# A minibinder against a Psychrobacter ADP-ribosyl-(dinitrogen reductase) hydrolase

Target sequence: MCDKEEKTSGSKYYFSDDVLEKLKDKHDVTEQEVKQCFNNLSTRTLVETREKHKTSPDTRWFIAETRTGRQLKVCFMLISRKIHIKTAYEPNAKERAVYNKFTNNS

Starting binder: VSSREARRELLQRMANESFFYYIRNARRQIRRQGLSAEDEERQFERALDEFFDLFAAAERSPEAFRRLRRLFARLRQQ

A model of the two together, with the target as the first chain:
């Protein structure tokens, strides 16, 4: 059906080959799971401070659930009118605590 | 507004600072419509397309750039 081509979310997302390999091989995370997390983004994103020397513009991150309830930390940049995915993986307890601390002040 | 290059750099910063506020507003507006889950997803994907289209227009037009700045100022206040 032509409607599915108009609806593809991939047109705004960019996953480099290196990122695709890392998501699959290291983290067992699919492109669809990442996109689902953006659909569930309900609180603010945070700037990744550990990457101060890595990117311009800043890398931002958030924690959200996939449709199956899997919790992922997603790191991205907005570049050239696309969402460049840097990485995504299941957050550890420290990362969850940081995210909750800085987003519960809303 | 300064030169085209200055506008482009400012737009990049605006996009990075405003993405969450735009997404939050879009989700709020979509939820108010009482749509099916499939229709909400379709509307959200259109909102993402619109976000980037706004920046493309603002890059080409100082008038569109001023409108975009006013829009994002309003969204940040919500």
């Amino acid at each position: 059906m032509c409607d599915k081509e108009e609806k593809t979310s991939g047109s705004k997302y960019y996953f480099s080959d290196d990122v695709l390999e890392k998501l699959k091989d290291k983290h067992d995370v699919t492109e669809q799971e990442v996109k689902q997390c953006f659909n569930n983004l309900s609180t603010r994103t945070l700037v990744e401070t550990r990457e101060k020397h890595k990117t311009s513009p800043d890398t931002r991150w958030f924690i959200a659930e996939t449709r199956t309830g899997r919790q992922l930390k997603v790191c991205f940049m907005l570049i050239s009118r696309k969402i460049h995915i840097k990485t995504a993986y299941e957050p550890n307890a420290k990362e969850r605590a940081v995210y909750n601390k800085f987003t519960n002040n809303s | 507004v300064s030169s085209r290059e200055a506008r482009r750099e400012l737009l990049q910063r605006m996009a990075n600072e405003s993405f969450f506020y735009y997404i939050r507003n879009a989700r709020r507006q979509i939820r108010r419509q009482g749509l099916s889950a499939e229709d909400e997803e379709r509307q959200f994907e259109r909102a993402l397309d619109e976000f980037f289209d706004l920046f493309a227009a603002a890059e080409r037009s100082p008038e569109a750039f001023r409108r975009l700045r006013r829009l994002f100022a309003r969204l940040r206040q919500q």

All structures and binding effects described here are computed predictions, not laboratory measurements.

## Valine in place of Leu48, lysine in place of Glu59

The predicted effect of these mutations on binding is neutral against the template, the best design so far, which remains the starting binder. In binder helix 2, Leu48 grazes the target's Tyr13, whereas valine rests against Lys12. Lys59 gives up the salt bridge to the target's Arg81, but the pose shifts and the binder's Asp53 takes it over, perhaps in compensation.

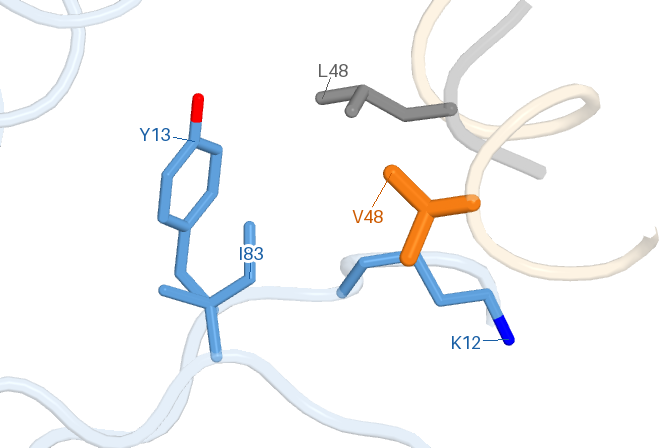
Valine in place of Leu48 near target Lys12, Tyr13 and Ile83, with the old side chain gray, the new one orange and target residues blue. The close-ups each come from a single predicted structure, whose polar contacts are dashed; only those that persist from model to model count as bonds in the text.

## Leucine in place of Arg27, asparagine in place of Phe44

Modelling places this variant below the template. Arg27, in helix 1, hydrogen-bonds to the backbone of target Asn39 and Leu41, which leucine's side chain cannot do. Phe44, in helix 2, covers target Phe38 and Asn39. The variant has no reliable pose, and either mutation could be responsible.

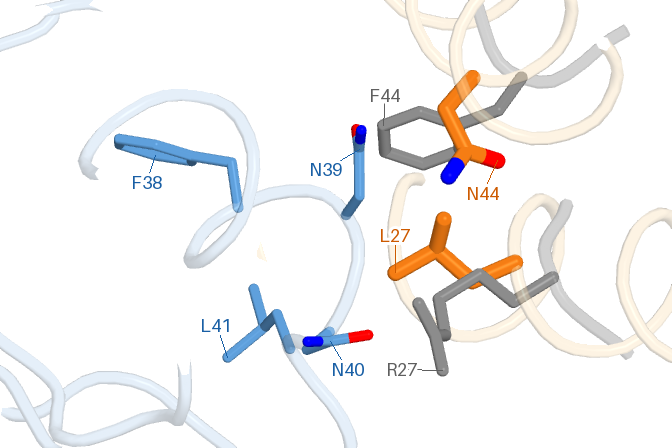
Leucine in place of Arg27 and asparagine in place of Phe44, with target Phe38, Asn39, Asn40 and Leu41.

## Glutamate in place of Asn16, glutamate in place of Asp49

With these mutations, the predicted interaction is reinforced, and the variant becomes the template. In helix 1, Asn16 touches target Pro57 and hydrogen-bonds with Arg60 and Leu78. Glu16 loses these contacts and lies near the like-charged Asp58. In helix 2, Glu49 leans on target Lys12 as aspartate does. The contacts do not explain the gain, and neither mutation can be credited alone.

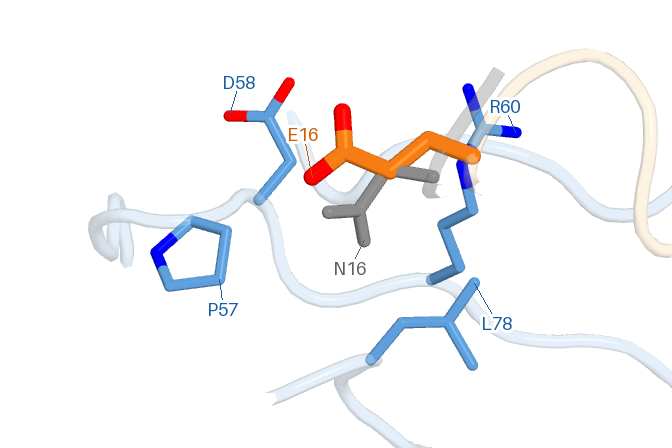
Glutamate in place of Asn16, with target Pro57, Asp58, Arg60 and Leu78.

## Glutamine in place of Glu16

The computed effect of glutamine here is a reduction in binding, so glutamate stays. The amide removes the like-charge pairing with target Asp58 and packs against Leu78, both apparently helpful. Since glutamine is about the same size, the loss suggests that the negative charge is useful, possibly because the target's Arg60 is nearby.

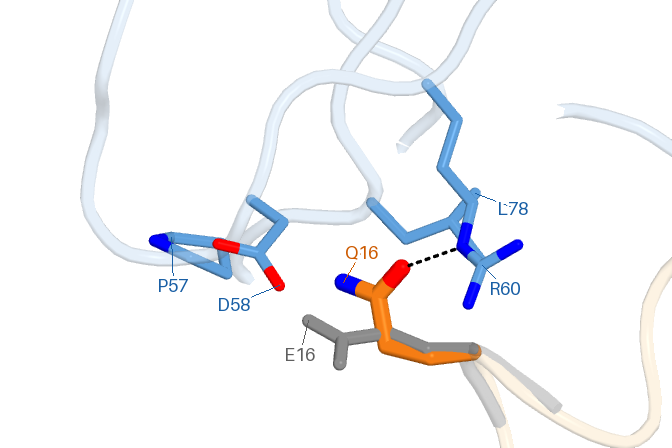
Glutamine in place of Glu16, with target Pro57, Asp58, Arg60 and Leu78.

## Tryptophan in place of Phe19, histidine in place of Glu45

This pair ranks far below the template in predicted binding. Phe19, in helix 1, sits against a hydrophobic patch of target Phe38, Phe76, Leu78 and Ile83. Glu45, in helix 2, only brushes target Ser11, Tyr13 and Lys35. No dependable pose emerges. Tryptophan may be too bulky for the patch, but losing the glutamate could matter as well.

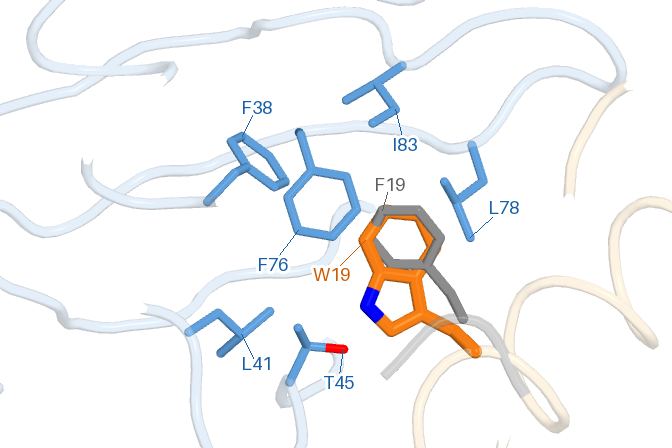
Tryptophan in place of Phe19, with target Phe38, Phe76, Leu78 and Ile83.

## Leucine in place of Phe44

With leucine at this position, the modelled interaction is undisturbed, and the template is kept. The smaller side chain still meets target Asn39 but no longer reaches Phe38. An aromatic ring seems dispensable, provided that a sizeable hydrophobic group replaces it.

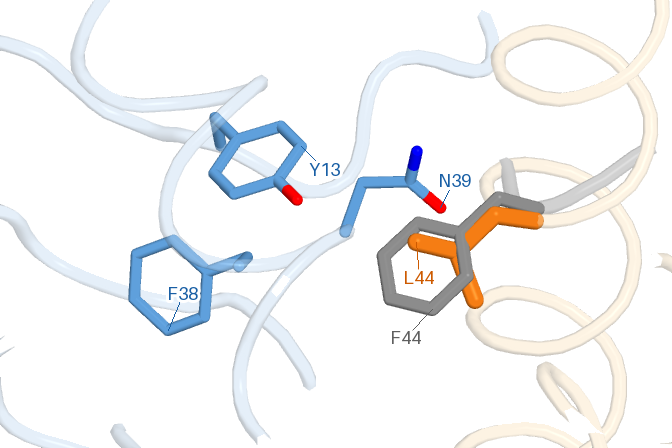
Leucine in place of Phe44, with target Tyr13, Phe38 and Asn39.

## Phenylalanine in place of Arg27, leucine in place of Glu49

The expected effect on binding is neutral, and neither mutation is retained. Phe27 trades arginine's backbone hydrogen bonds for packing against target Phe38 and Asn39, while the binder's Arg31 picks up the Asn39 backbone. Leu49 stays against target Lys12. New packing and a substitute donor may together make up for Arg27.

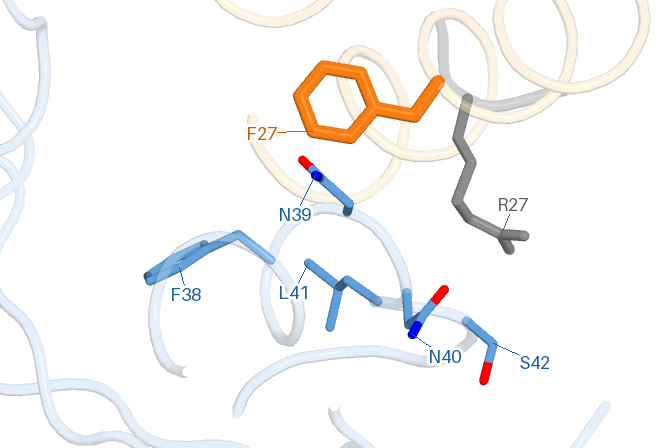
Phenylalanine in place of Arg27, with target Phe38, Asn39, Asn40, Leu41 and Ser42.

## Glycine in place of Phe20

Modelling puts the glycine variant above the template, which it replaces. Phe20, in helix 1, lies along the target loop from Leu41 to Arg44, which glycine scarcely touches. Elsewhere, binder Arg24 now meets Ser42, Glu45 meets Tyr13, and Phe52 forms a backbone hydrogen bond with Arg81. Glycine usually destabilizes a helix, but removing the ring may let the binder settle better against this largely polar loop.

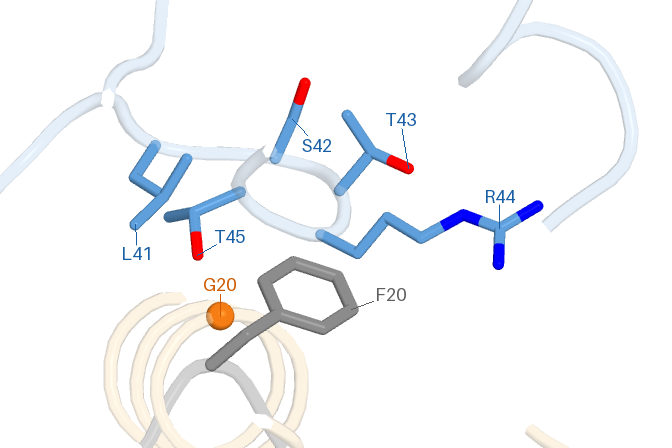
Glycine in place of Phe20, with the target loop from Leu41 to Thr45.

## Glycine in place of Glu45

Owing to this mutation, the predicted interaction is undermined, so Glu45 stays. The glutamate packs against target Tyr13, while glycine makes no lasting contact. The cost probably reflects the loss of a long, acidic side chain near the target's Lys12 and Lys35, and perhaps a more flexible helix 2.

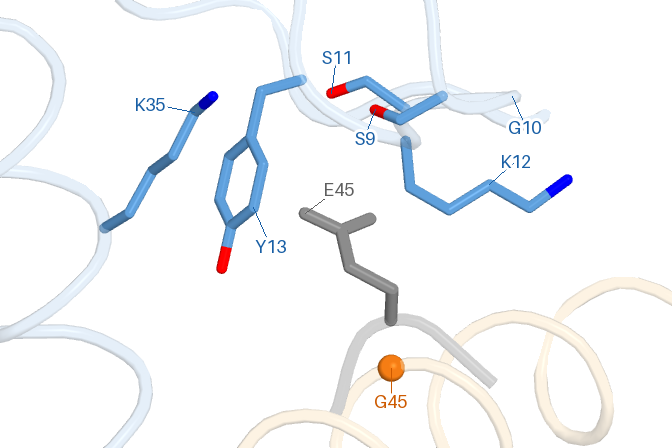
Glycine in place of Glu45, with target Ser11, Lys12, Tyr13 and Lys35.

## Valine in place of Phe19

The computed effect of valine is a large improvement in binding, and this variant becomes the template. Phe19 contacts target Phe38, Leu41, Phe76, Leu78 and Ile83, whereas valine holds no steady contact. Its neighbors gain instead: binder Ile23 packs against Phe38, and Glu16 touches Leu78 and forms a backbone hydrogen bond with Thr45. The ring, although well matched chemically, may have been propping helix 1 away from a better fit.

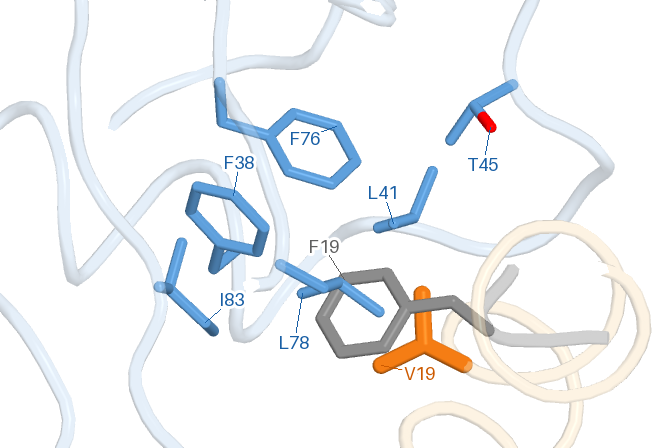
Valine in place of Phe19, with target Phe38, Leu41, Phe76, Leu78 and Ile83.

## Methionine in place of Arg76

Predictions place methionine level with the template, which is unchanged. Neither side chain at this helix 3 position keeps contact with the target. Binder Tyr21 gains packing against target Arg44, and Phe52 against Ile83, without evident benefit.

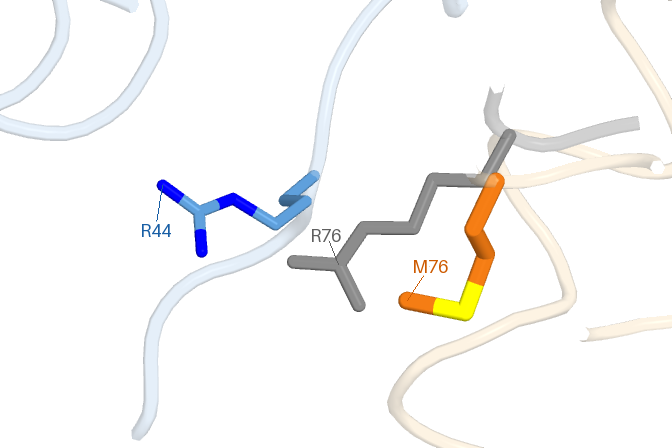
Methionine in place of Arg76, with target Arg44.

## Methionine in place of Glu45

With methionine here, the modelled interaction is severely undermined, and the mutation is dropped. In the template, Glu45 packs against target Ser11 and Tyr13 and hydrogen-bonds to the Lys12 backbone. The variant has no trustworthy pose. Methionine offers length but no carboxylate, which suggests that this loop needs the polar end of glutamate.

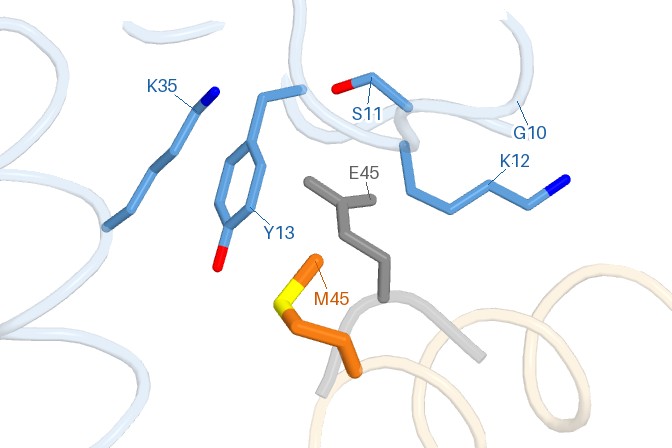
Methionine in place of Glu45, with target Ser11, Lys12, Tyr13 and Lys35.

## Glutamate in place of Gln43

The predicted effect of this mutation on binding is neutral, and the template stands. Although position 43 lies in helix 2, neither residue engages the target, so the added charge probably has little to act on.

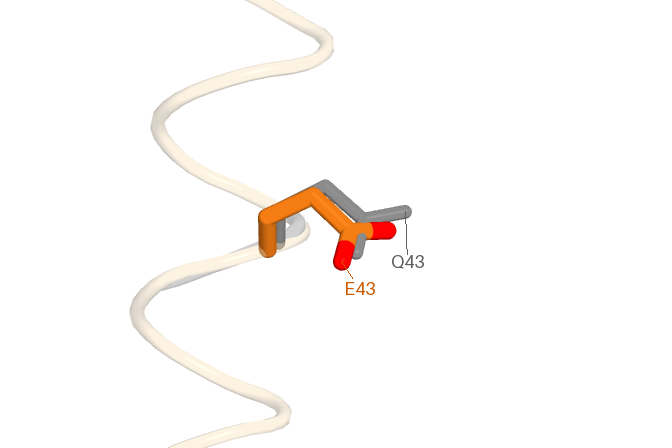
Glutamate in place of Gln43, with no target residue close enough to be drawn.

## Phenylalanine in place of Val19, methionine in place of Glu45

Computed binding for this pair falls far below that of the template. Phe19 returns to the hydrophobic patch, but binder Glu16 loses target Leu78, and Ile23 loses Phe38 and Asn39. Met45 keeps the packing on target Tyr13 without the hydrogen bond to Lys12. Each residue has already compared poorly on its own, so both probably contribute.

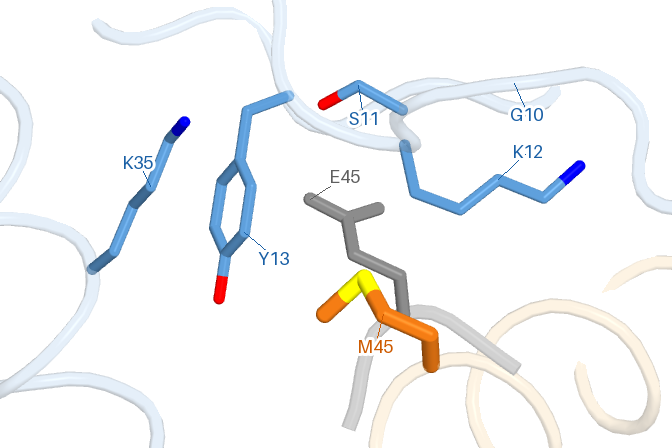
Methionine in place of Glu45, with target Ser11, Lys12, Tyr13 and Lys35.

## Lysine in place of Phe44

Owing to lysine, the predicted interaction is strongly undermined, and Phe44 is kept. Lysine still touches target Asn39, but surrounding links break: binder Arg31 to Asn40, Glu40 to Arg67, and Glu45 to the Lys12 backbone. Given the earlier tolerance of leucine, the likely problem is a positive charge at a site suited to a hydrophobic group.

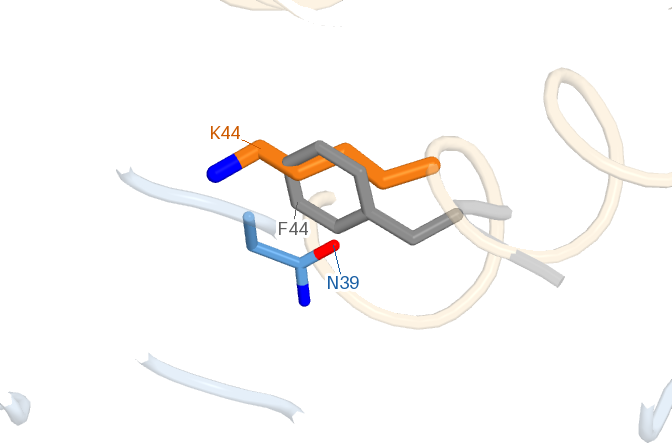
Lysine in place of Phe44, with target Asn39.

## Phenylalanine in place of Arg24, asparagine in place of Phe44

The modelled effect on binding is a large reduction, and neither mutation is carried forward. In helix 1, Phe24 still touches target Ser42 but lacks arginine's hydrogen bond to its backbone. Asn44 remains against target Asn39, while binder Ile23 loses Asn39 and Arg31 loses Asn40. A polar residue at 44 again accompanies a loss, although its share cannot be separated.

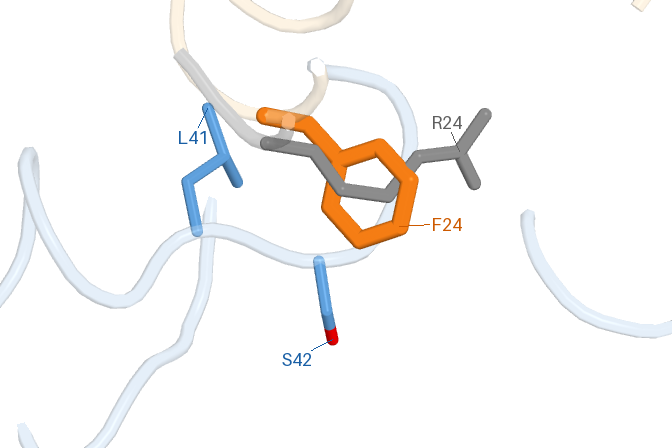
Phenylalanine in place of Arg24, with target Leu41 and Ser42.

## Aspartate in place of Glu41

Modelling places aspartate level with the template, so Glu41 stays. This helix 2 position switches its salt bridge from target Lys35 to Arg67. Binder Glu40 releases Arg67, and Glu45 picks up Lys35. Both basic residues remain paired, which may explain why little changes.

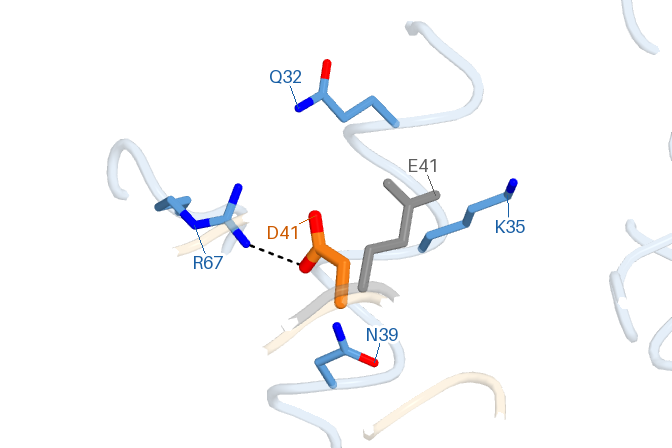
Aspartate in place of Glu41, with target Gln32, Lys35, Asn39 and Arg67.

## Aspartate in place of Glu16

With the shorter acid, the predicted interaction is greatly undermined, and the mutation is discarded. In the template, Glu16 forms a salt bridge with target Arg60, packs against Leu78 and makes a backbone hydrogen bond with Thr45, despite the nearby Asp58. Aspartate yields no convincing pose. Taken with the glutamine variant, this suggests that the position needs both charge and reach.

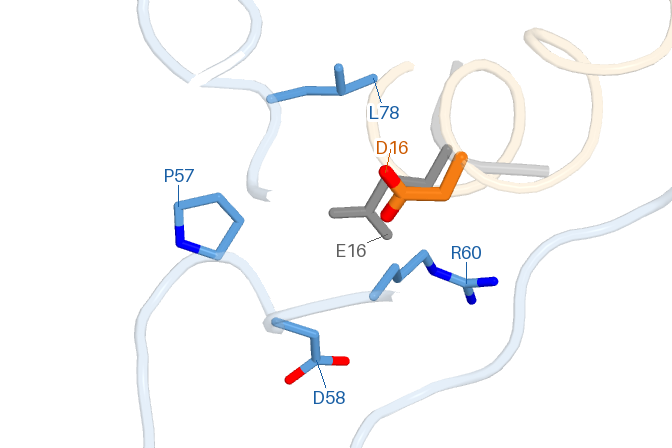
Aspartate in place of Glu16, laid onto the template's pose, with target Pro57, Asp58, Arg60 and Leu78.

## The final design

The best design carries glutamate in place of Asn16, valine in place of Phe19, glycine in place of Phe20 and glutamate in place of Asp49. Its predicted binding is far better than that of the starting binder, and its interface is modelled with confidence.

Final sequence: VSSREARRELLQRMAEESVGYYIRNARRQIRRQGLSAEDEERQFERALEEFFDLFAAAERSPEAFRRLRRLFARLRQQ

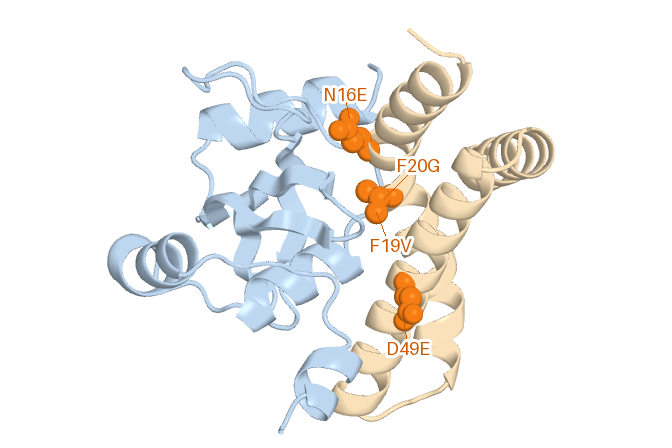
The whole final complex, with the target pale blue, the binder pale orange and the side chains that differ from the start as orange spheres.

## What the target wants from a binder

In helix 1, the predictions favor glutamate at 16, reaching target Arg60, and small residues at 19 and 20. With valine and glycine there, Ile23 lies against target Phe38 and Asn39. Gln12 hydrogen-bonds to the target's Leu78 backbone, and Arg24, Arg27 and Arg31 bond to the stretch from Asn39 to Ser42. None of these arginines is tested alone, and phenylalanine at 27 is tolerated alongside leucine at 49.

In helix 2, they favor phenylalanine or leucine at 44 and glutamate at 45, beside the target's Ser11, Lys12 and Tyr13. Acids at 40, 41 and 53 pair with target Arg67, Lys35 and Arg81, and either acid serves at 41. Leu48, Glu49 and Phe52 add packing around target Lys12 and Arg81 to Ile83. Binder positions 43 and 76 accept the changes tried.

The predictions argue against aromatic bulk at 19 and 20, a shorter or uncharged residue at 16, lysine and probably asparagine at 44, and giving up the carboxylate at 45.